Q: The target is the flagellar protein FlgN from Planctomycetia.

Target sequence: MNGNEVAALIQQRWEILDQLLSISRLQMTAIERGQMSELMRLLSEKQKPLNKLIELGNQIGVASADDSEDRYWDSNDIREQCRRQQDDCEKMNLELLAIEAECESKLSQNRDELRERLERVDSGWQAVSGYADHELHATSGGSLDLSSD

Starting binder: MDEDDKEDLKDIFKLLDKAFAILIAQPELLKIITKMDSGGSDDPEKAERLLDFFNEEYEEAVREFERFKKRVKERLERRAERRRRKRRRRER

In silico complex, binder last:
């Protein structure tokens, strides 16, 4: 595979990672605000980009197996751009993993707090929240209403 | 808390649990995809299994979420219709 073909694959990967980063940042906000409708919409938006990322990973993996510093390039400018985008993809992947780990932590906390509240309701305690109207309270990084009597 | 509110709370928890399951799988999938890029020794079958998990859990979560939205919408419409009927009676 020549350098121009590798550059095209790396460019597509860069674009998909950029899209995924944008979605994951909105996902963090939706979790912090308890916006369940928005969270489900954002998870839906990730499905196609993730599928494409897997496809590109296969194609780039095959190209990397040809592992040659002497790969043909139309110009040094294209070679340097491809190298920069490859570096960007590595940084974007690390940032994406960090955002997703934080989202997982916040959502786990929300889920555990809601579970505890449901257990108190089943044991005869009263819950004082309108979760159906707000899904979760949107103004904090956690659900303050999950701590009711 | 009335029974409708308790059921909505249980539905929200179930939706959170599904969203959590989807979010748990994502970091592992991204790690596998990254290793495929570098020609690493990772497992393409594992990536496919995680993608299948996404598709199955996502589809179920969407169905549950749509049922939840429909139920809430219908309840709000019934409340609005009762208010319109009461207003018309008072205006006579």

All structures and changes in binding here are predictions, not measurements.

Do the binder substitutions Leu9Arg and Leu23Ala compromise recognition of the target?

A: Yes, predicted recognition is severely compromised. Binder Leu9 originally rests against target Leu114 and Leu118, and binder Leu23 against target Leu107. The variant cannot be placed reliably. Losing nonpolar contact is a plausible cause, though neither substitution is isolated.

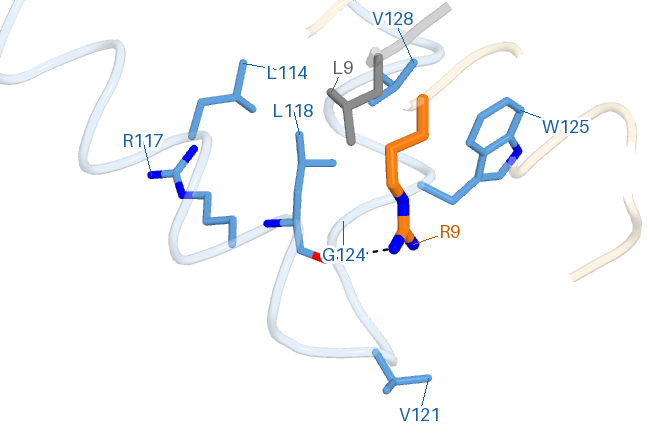
Leu9Arg, with the old side chain gray, the new one orange, and target residues including Leu114 and Leu118 blue. In every panel, a dashed line is a polar contact in that particular model; the text follows the consensus of the predictions, so the two can differ.

Q: Is binding increased, decreased or unchanged by Leu23Glu with Gly39Asp?

A: Essentially unchanged, as modelled. In a shifted pose, binder Glu23 still touches target Leu107 and hydrogen-bonds to target Gln27, perhaps offsetting repulsion from target Glu100. Asp39, in a binder loop, makes no lasting contact. The pair is not kept.

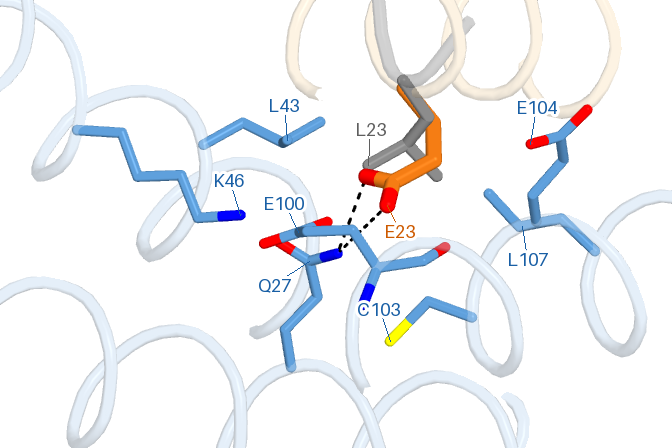
Leu23Glu near target Gln27, Glu100 and Leu107.

Q: What consequence do Ile12Leu and Leu23Ile have for binding?

A: Practically none is predicted, so the starting sequence remains the working design. Binder Leu12 keeps the contact with target Leu114, while binder Ile23 trades target Leu107 for Gln27 and Glu104. Both substitutions preserve size and nonpolar character, which may explain the tolerance.

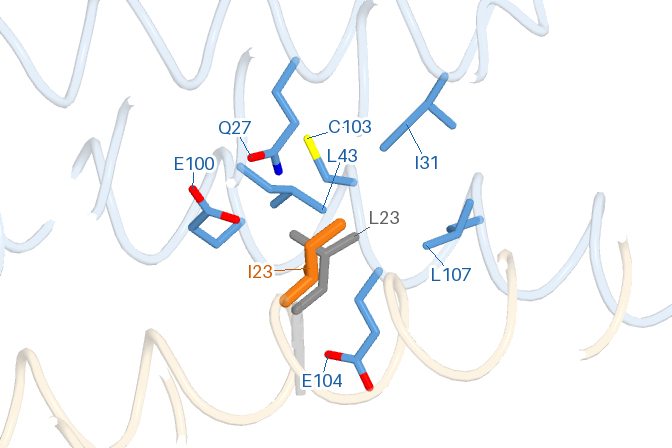
Leu23Ile beside target Gln27, Glu104 and Leu107.

Q: Does Leu9Tyr with Phe65Tyr impair recognition?

A: Yes, computed recognition suffers, and no dependable pose emerges. Binder Phe65, on the second helix, originally covers target Met36, Ser37 and Met40. Like Leu9, it faces a largely nonpolar patch that may accommodate a hydroxyl poorly.

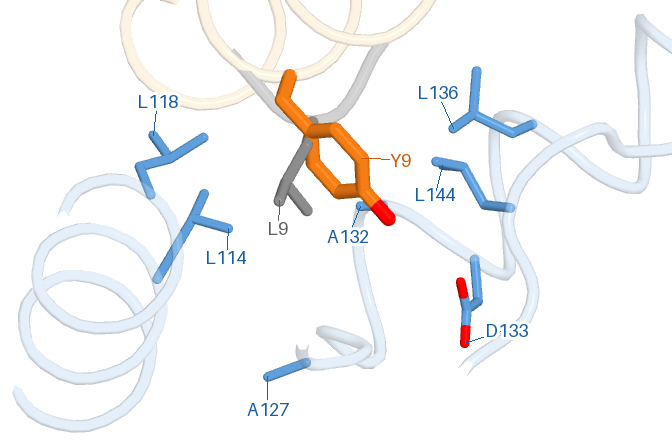
Leu9Tyr with target residues including Leu114 and Leu118.

Q: How would you classify the effect of Met36Phe with Ala47Gly?

A: Expected binding is about the same, and neither is retained. Binder residue 36 keeps target Gly57 but loses Asn58, and binder residue 47 gives up a glancing contact with target Ile54. Those contacts seem to contribute little.

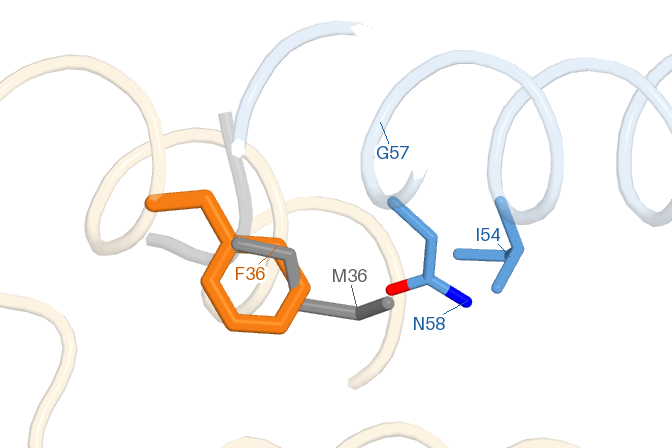
Binder Met36Phe near target Ile54, Gly57 and Asn58.

Q: What happens to binding with Leu23Lys and Phe54Ala?

A: It is predicted to weaken, and the variant's placement is uncertain. Binder Leu23 and Phe54 originally meet target Leu107 and Leu50, respectively. Since position 23 accepts glutamate and isoleucine, the missing ring is a reasonable suspect, but lysine may also cost something.

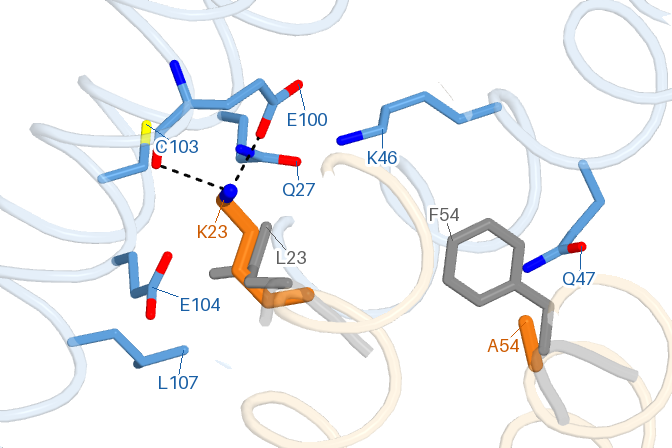
Leu23Lys and Phe54Ala amid target Gln47, Glu100 and Leu107.

Q: Do Phe20Leu and Arg79Lys compromise recognition?

A: No, predicted recognition improves, and both enter the working design. Binder Leu20 touches the same target residues as the phenylalanine: Glu104, Leu107, Ser108 and Arg111. Binder residue 79 has no stable contact either way, suggesting that the smaller leucine fits this site better.

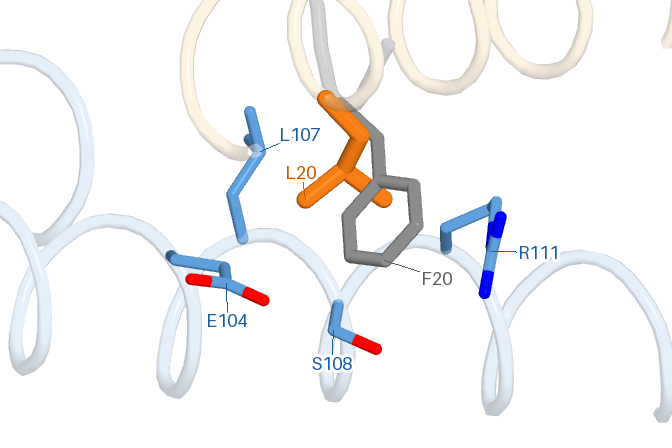
Phe20Leu against target Glu104, Leu107, Ser108 and Arg111.

Q: Does binding rise, fall or hold with Asp5Ser and Leu20Phe?

A: It falls in the prediction. The restored binder Phe20 lacks leucine's contact with target Leu107, and binder Leu23 loses target Cys103. Binder residue 5 has no regular partner before or after, so this reversal supports a preference for leucine at position 20.

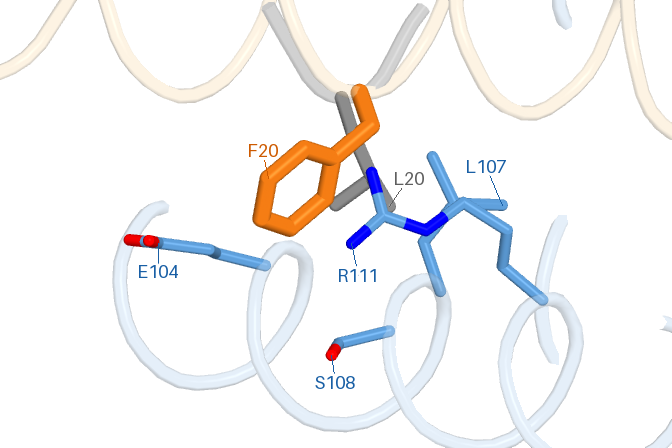
Leu20Phe against target Glu104, Leu107, Ser108 and Arg111.

Q: What do Phe13Arg and Leu51Phe do to binding?

A: Modelled binding becomes weaker. Binder Phe13 spans target Arg111, Leu114, Arg115 and Leu118, whereas arginine retains only Leu114. Binder Phe51 adds target Gln47 and Leu50 to Asn51 and Ile54. The likelier cause is position 13, where a positive charge replaces a ring lying by two arginines.

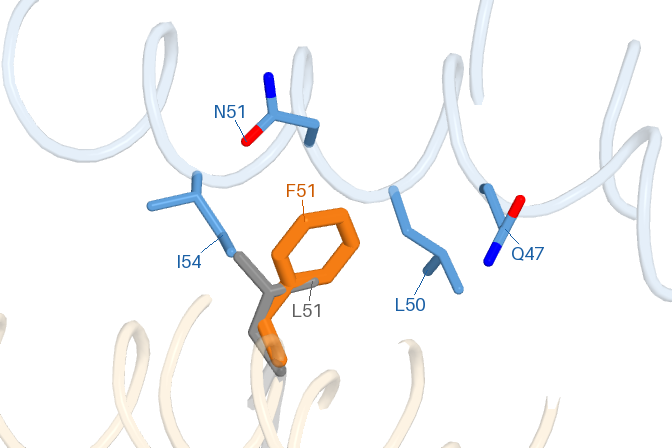
Leu51Phe beside target Gln47, Leu50, Asn51 and Ile54.

Q: Is recognition harmed by Leu51Tyr with Tyr58Trp?

A: No, it is computed to be largely unaffected, and the working design stands. Binder Tyr51 keeps target Asn51 and Ile54 and adds Gln47. Binder Trp58 meets target Leu43 and Gln47 as tyrosine does. There appears to be room for larger rings, without clear benefit.

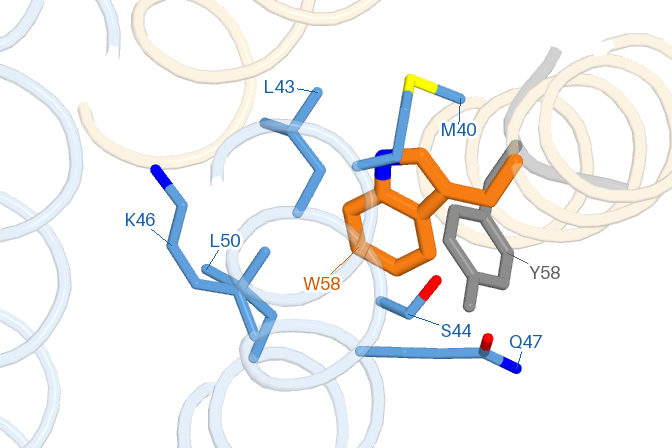
Tyr58Trp near target Leu43 and Gln47.

Q: Classify the effect of Lys10Tyr with Asp17Gln on binding.

A: Decreased, by prediction. Binder Asp17's salt bridge to target Arg111 disappears, and the binder sits differently: Gln17 meets target Glu104, while binder residue 10 moves from target Leu118 to Arg111. The lost charge pair may matter, but either substitution could drive the rearrangement.

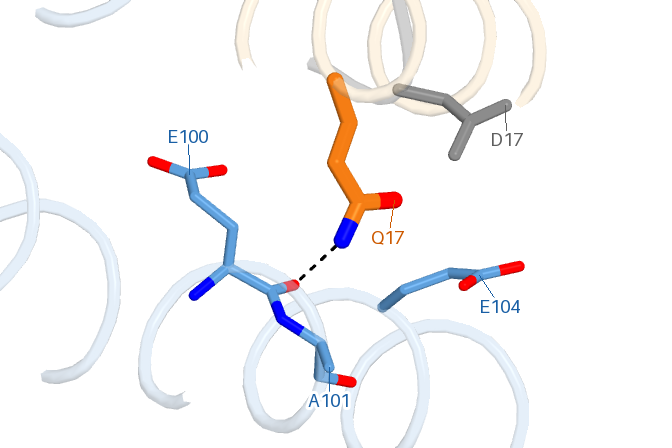
Asp17Gln near target Glu100, Ala101 and Glu104, with the old binder overlaid on the new pose.

Q: What follows for binding from Leu30Lys and Glu59Arg?

A: It is expected to become much weaker, with no trustworthy pose. Binder Leu30 originally nestles against target Leu96 and Leu97, while binder Glu59 only grazes target Gln47. Burying a charge against those leucines is the more plausible penalty.

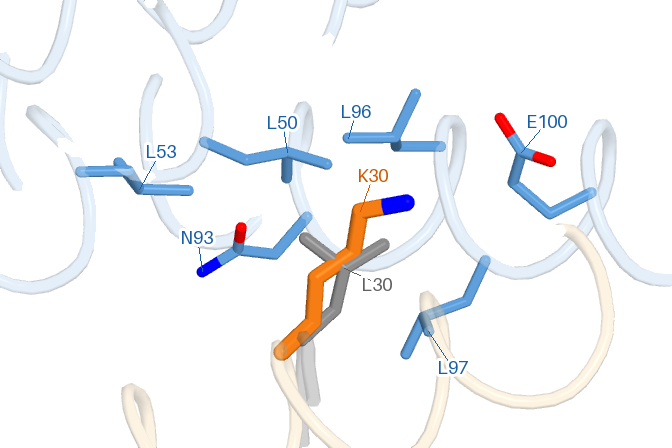
Leu30Lys facing target Leu96 and Leu97.

Q: Do Phe13Trp and Leu16Tyr compromise recognition?

A: No, modelled recognition stays about level, and neither is adopted. Binder Trp13 keeps target Arg111, Leu114 and Arg115 but loses Leu118. Binder Tyr16 adds target Asn110 and Leu114 to Met36, Leu107 and Arg111. The gains and losses may cancel.

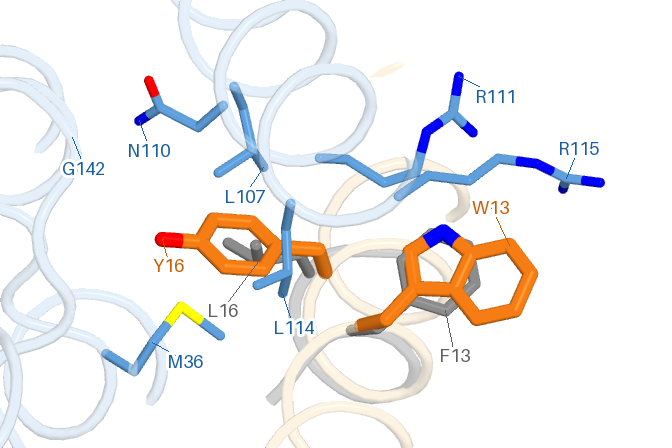
Leu16Tyr and Phe13Trp around target Leu107, Arg111 and Leu114.

Q: Is binding increased, decreased or unchanged in the trial of Lys10Arg and Met36Arg?

A: Roughly unchanged, as computed, so the pair is set aside. Binder Arg10 keeps target Leu118 and forms a salt bridge with Asp122. Binder Arg36 exchanges packing against target Gly57 and Asn58 for a hydrogen bond to Asn58. Competition from water may limit what these polar contacts add.

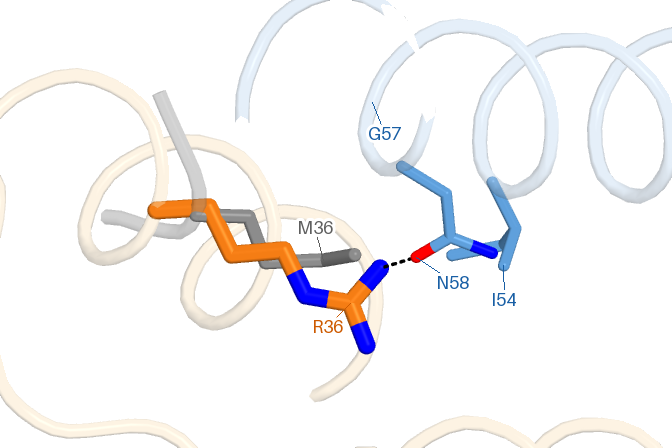
Binder Met36Arg beside target Gly57 and Asn58.

Q: What consequence do Phe13Met and Leu30Phe have for binding?

A: Little or none is predicted, and neither is kept. Binder Met13 preserves the ring's contacts. Binder Phe30 retains target Leu96 and Leu97, reaches Leu50 and Leu53, and makes a backbone hydrogen bond with target Asn93. Both sites seem to accept other bulky nonpolar side chains.

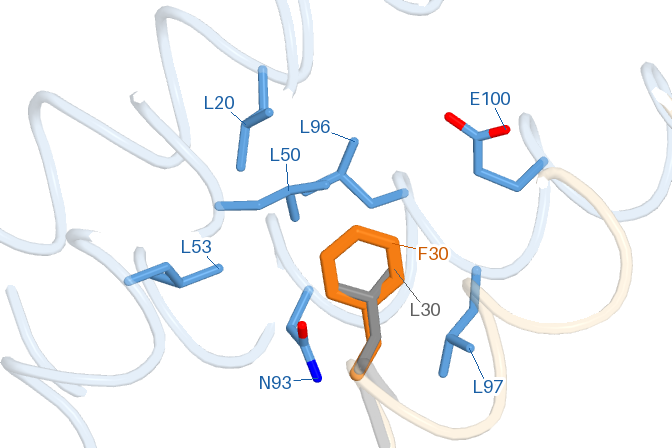
Leu30Phe among target Leu50, Leu53, Leu96 and Leu97.

Q: Does Leu16Tyr with Met36Ile impair recognition?

A: Yes, predicted recognition weakens. Binder Tyr16 again gains target Asn110 and Leu114, while binder Ile36 keeps target Gly57 and loses Asn58. Both patterns also occur in neutral trials, so the contacts do not explain the decline.

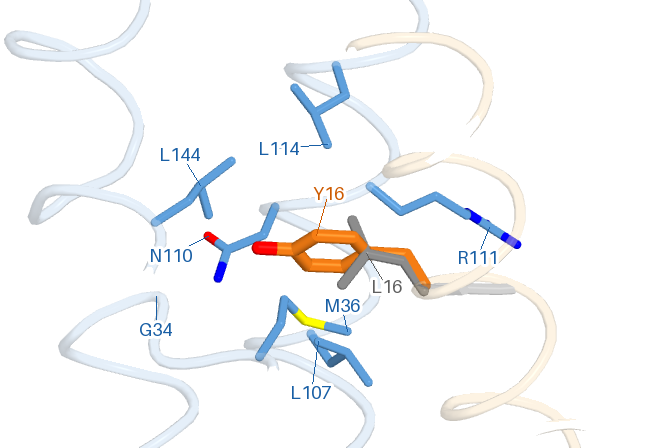
Leu16Tyr near target Met36, Leu107, Asn110 and Leu114.

Q: Does binding rise, fall or hold with Asp17Glu and Leu51Met?

A: Modelled binding rises, and both join the working design. Binder Glu17 maintains the salt bridge to target Arg111, while binder Met51 adds target Gln47 and Leu50 to Asn51 and Ile54. Longer, more flexible side chains may fit better, though their separate contributions are unknown.

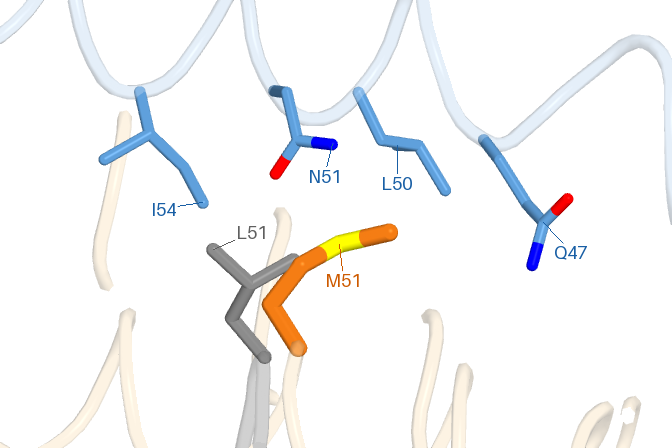
Leu51Met beside target Gln47, Leu50, Asn51 and Ile54.

Q: What do Leu16Ile and Pro27Arg do to binding?

A: It is predicted to strengthen, and both are kept. Binder Pro27 only brushes target Leu97, whereas Arg27, in a shifted pose, lies against target Glu100 and Ala101 and forms a salt bridge with Glu104. Binder Ile16 retains target Leu107 and Arg111 but loses Met36 and Asn110. The new charge pair and the removal of a proline from the helix could help, but neither substitution is isolated.

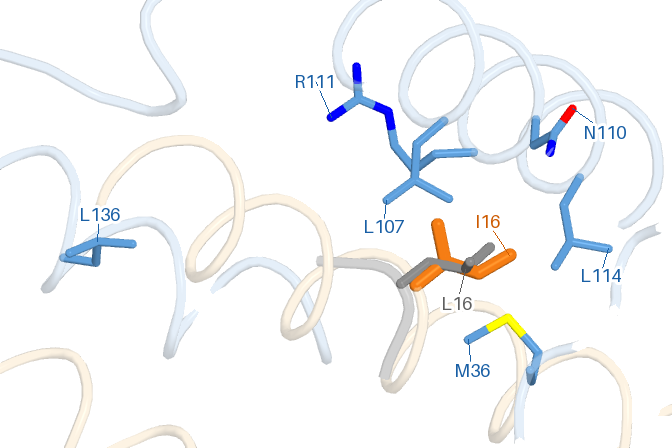
Leu16Ile near target Met36, Leu107, Asn110 and Arg111.

Q: Which design fares best overall?

A: The one combining Leu16Ile, Asp17Glu, Phe20Leu, Pro27Arg, Leu51Met and Arg79Lys is predicted to bind far better than the start, with a confidently modelled interface.

Final binder: MDEDDKEDLKDIFKLIEKALAILIAQRELLKIITKMDSGGSDDPEKAERLMDFFNEEYEEAVREFERFKKRVKERLERKAERRRRKRRRRER

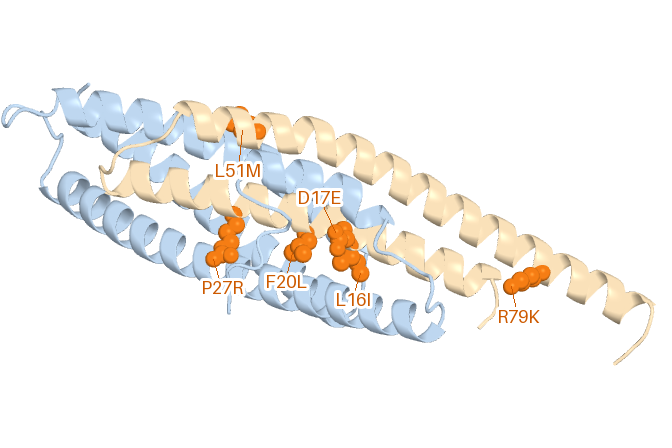
The final complex, with the target pale blue, the binder pale orange and the substituted side chains as orange spheres.

Q: What does this target want from a binder?

A: The predictions favor a long nonpolar face on the binder's first helix. Leu9 and Phe13 cover target Leu114 and Leu118, Ile16 and Leu20 meet target Leu107, and Leu30 rests on target Leu96 and Leu97. Leucine appears preferable to phenylalanine at 20, while 13 and 30 tolerate other large nonpolar residues. On the second helix, aromatic residues at 54, 58 and 65 cover the target from Met36 to Gln47.

The favored designs also place an acid at binder position 17 near target Arg111, and arginine at 27 near target Glu104. As far as paired substitutions can show, the predictions argue against positive charges at binder positions 9, 13 and 30, and against combining Leu9Tyr with Phe65Tyr or Leu23Lys with Phe54Ala.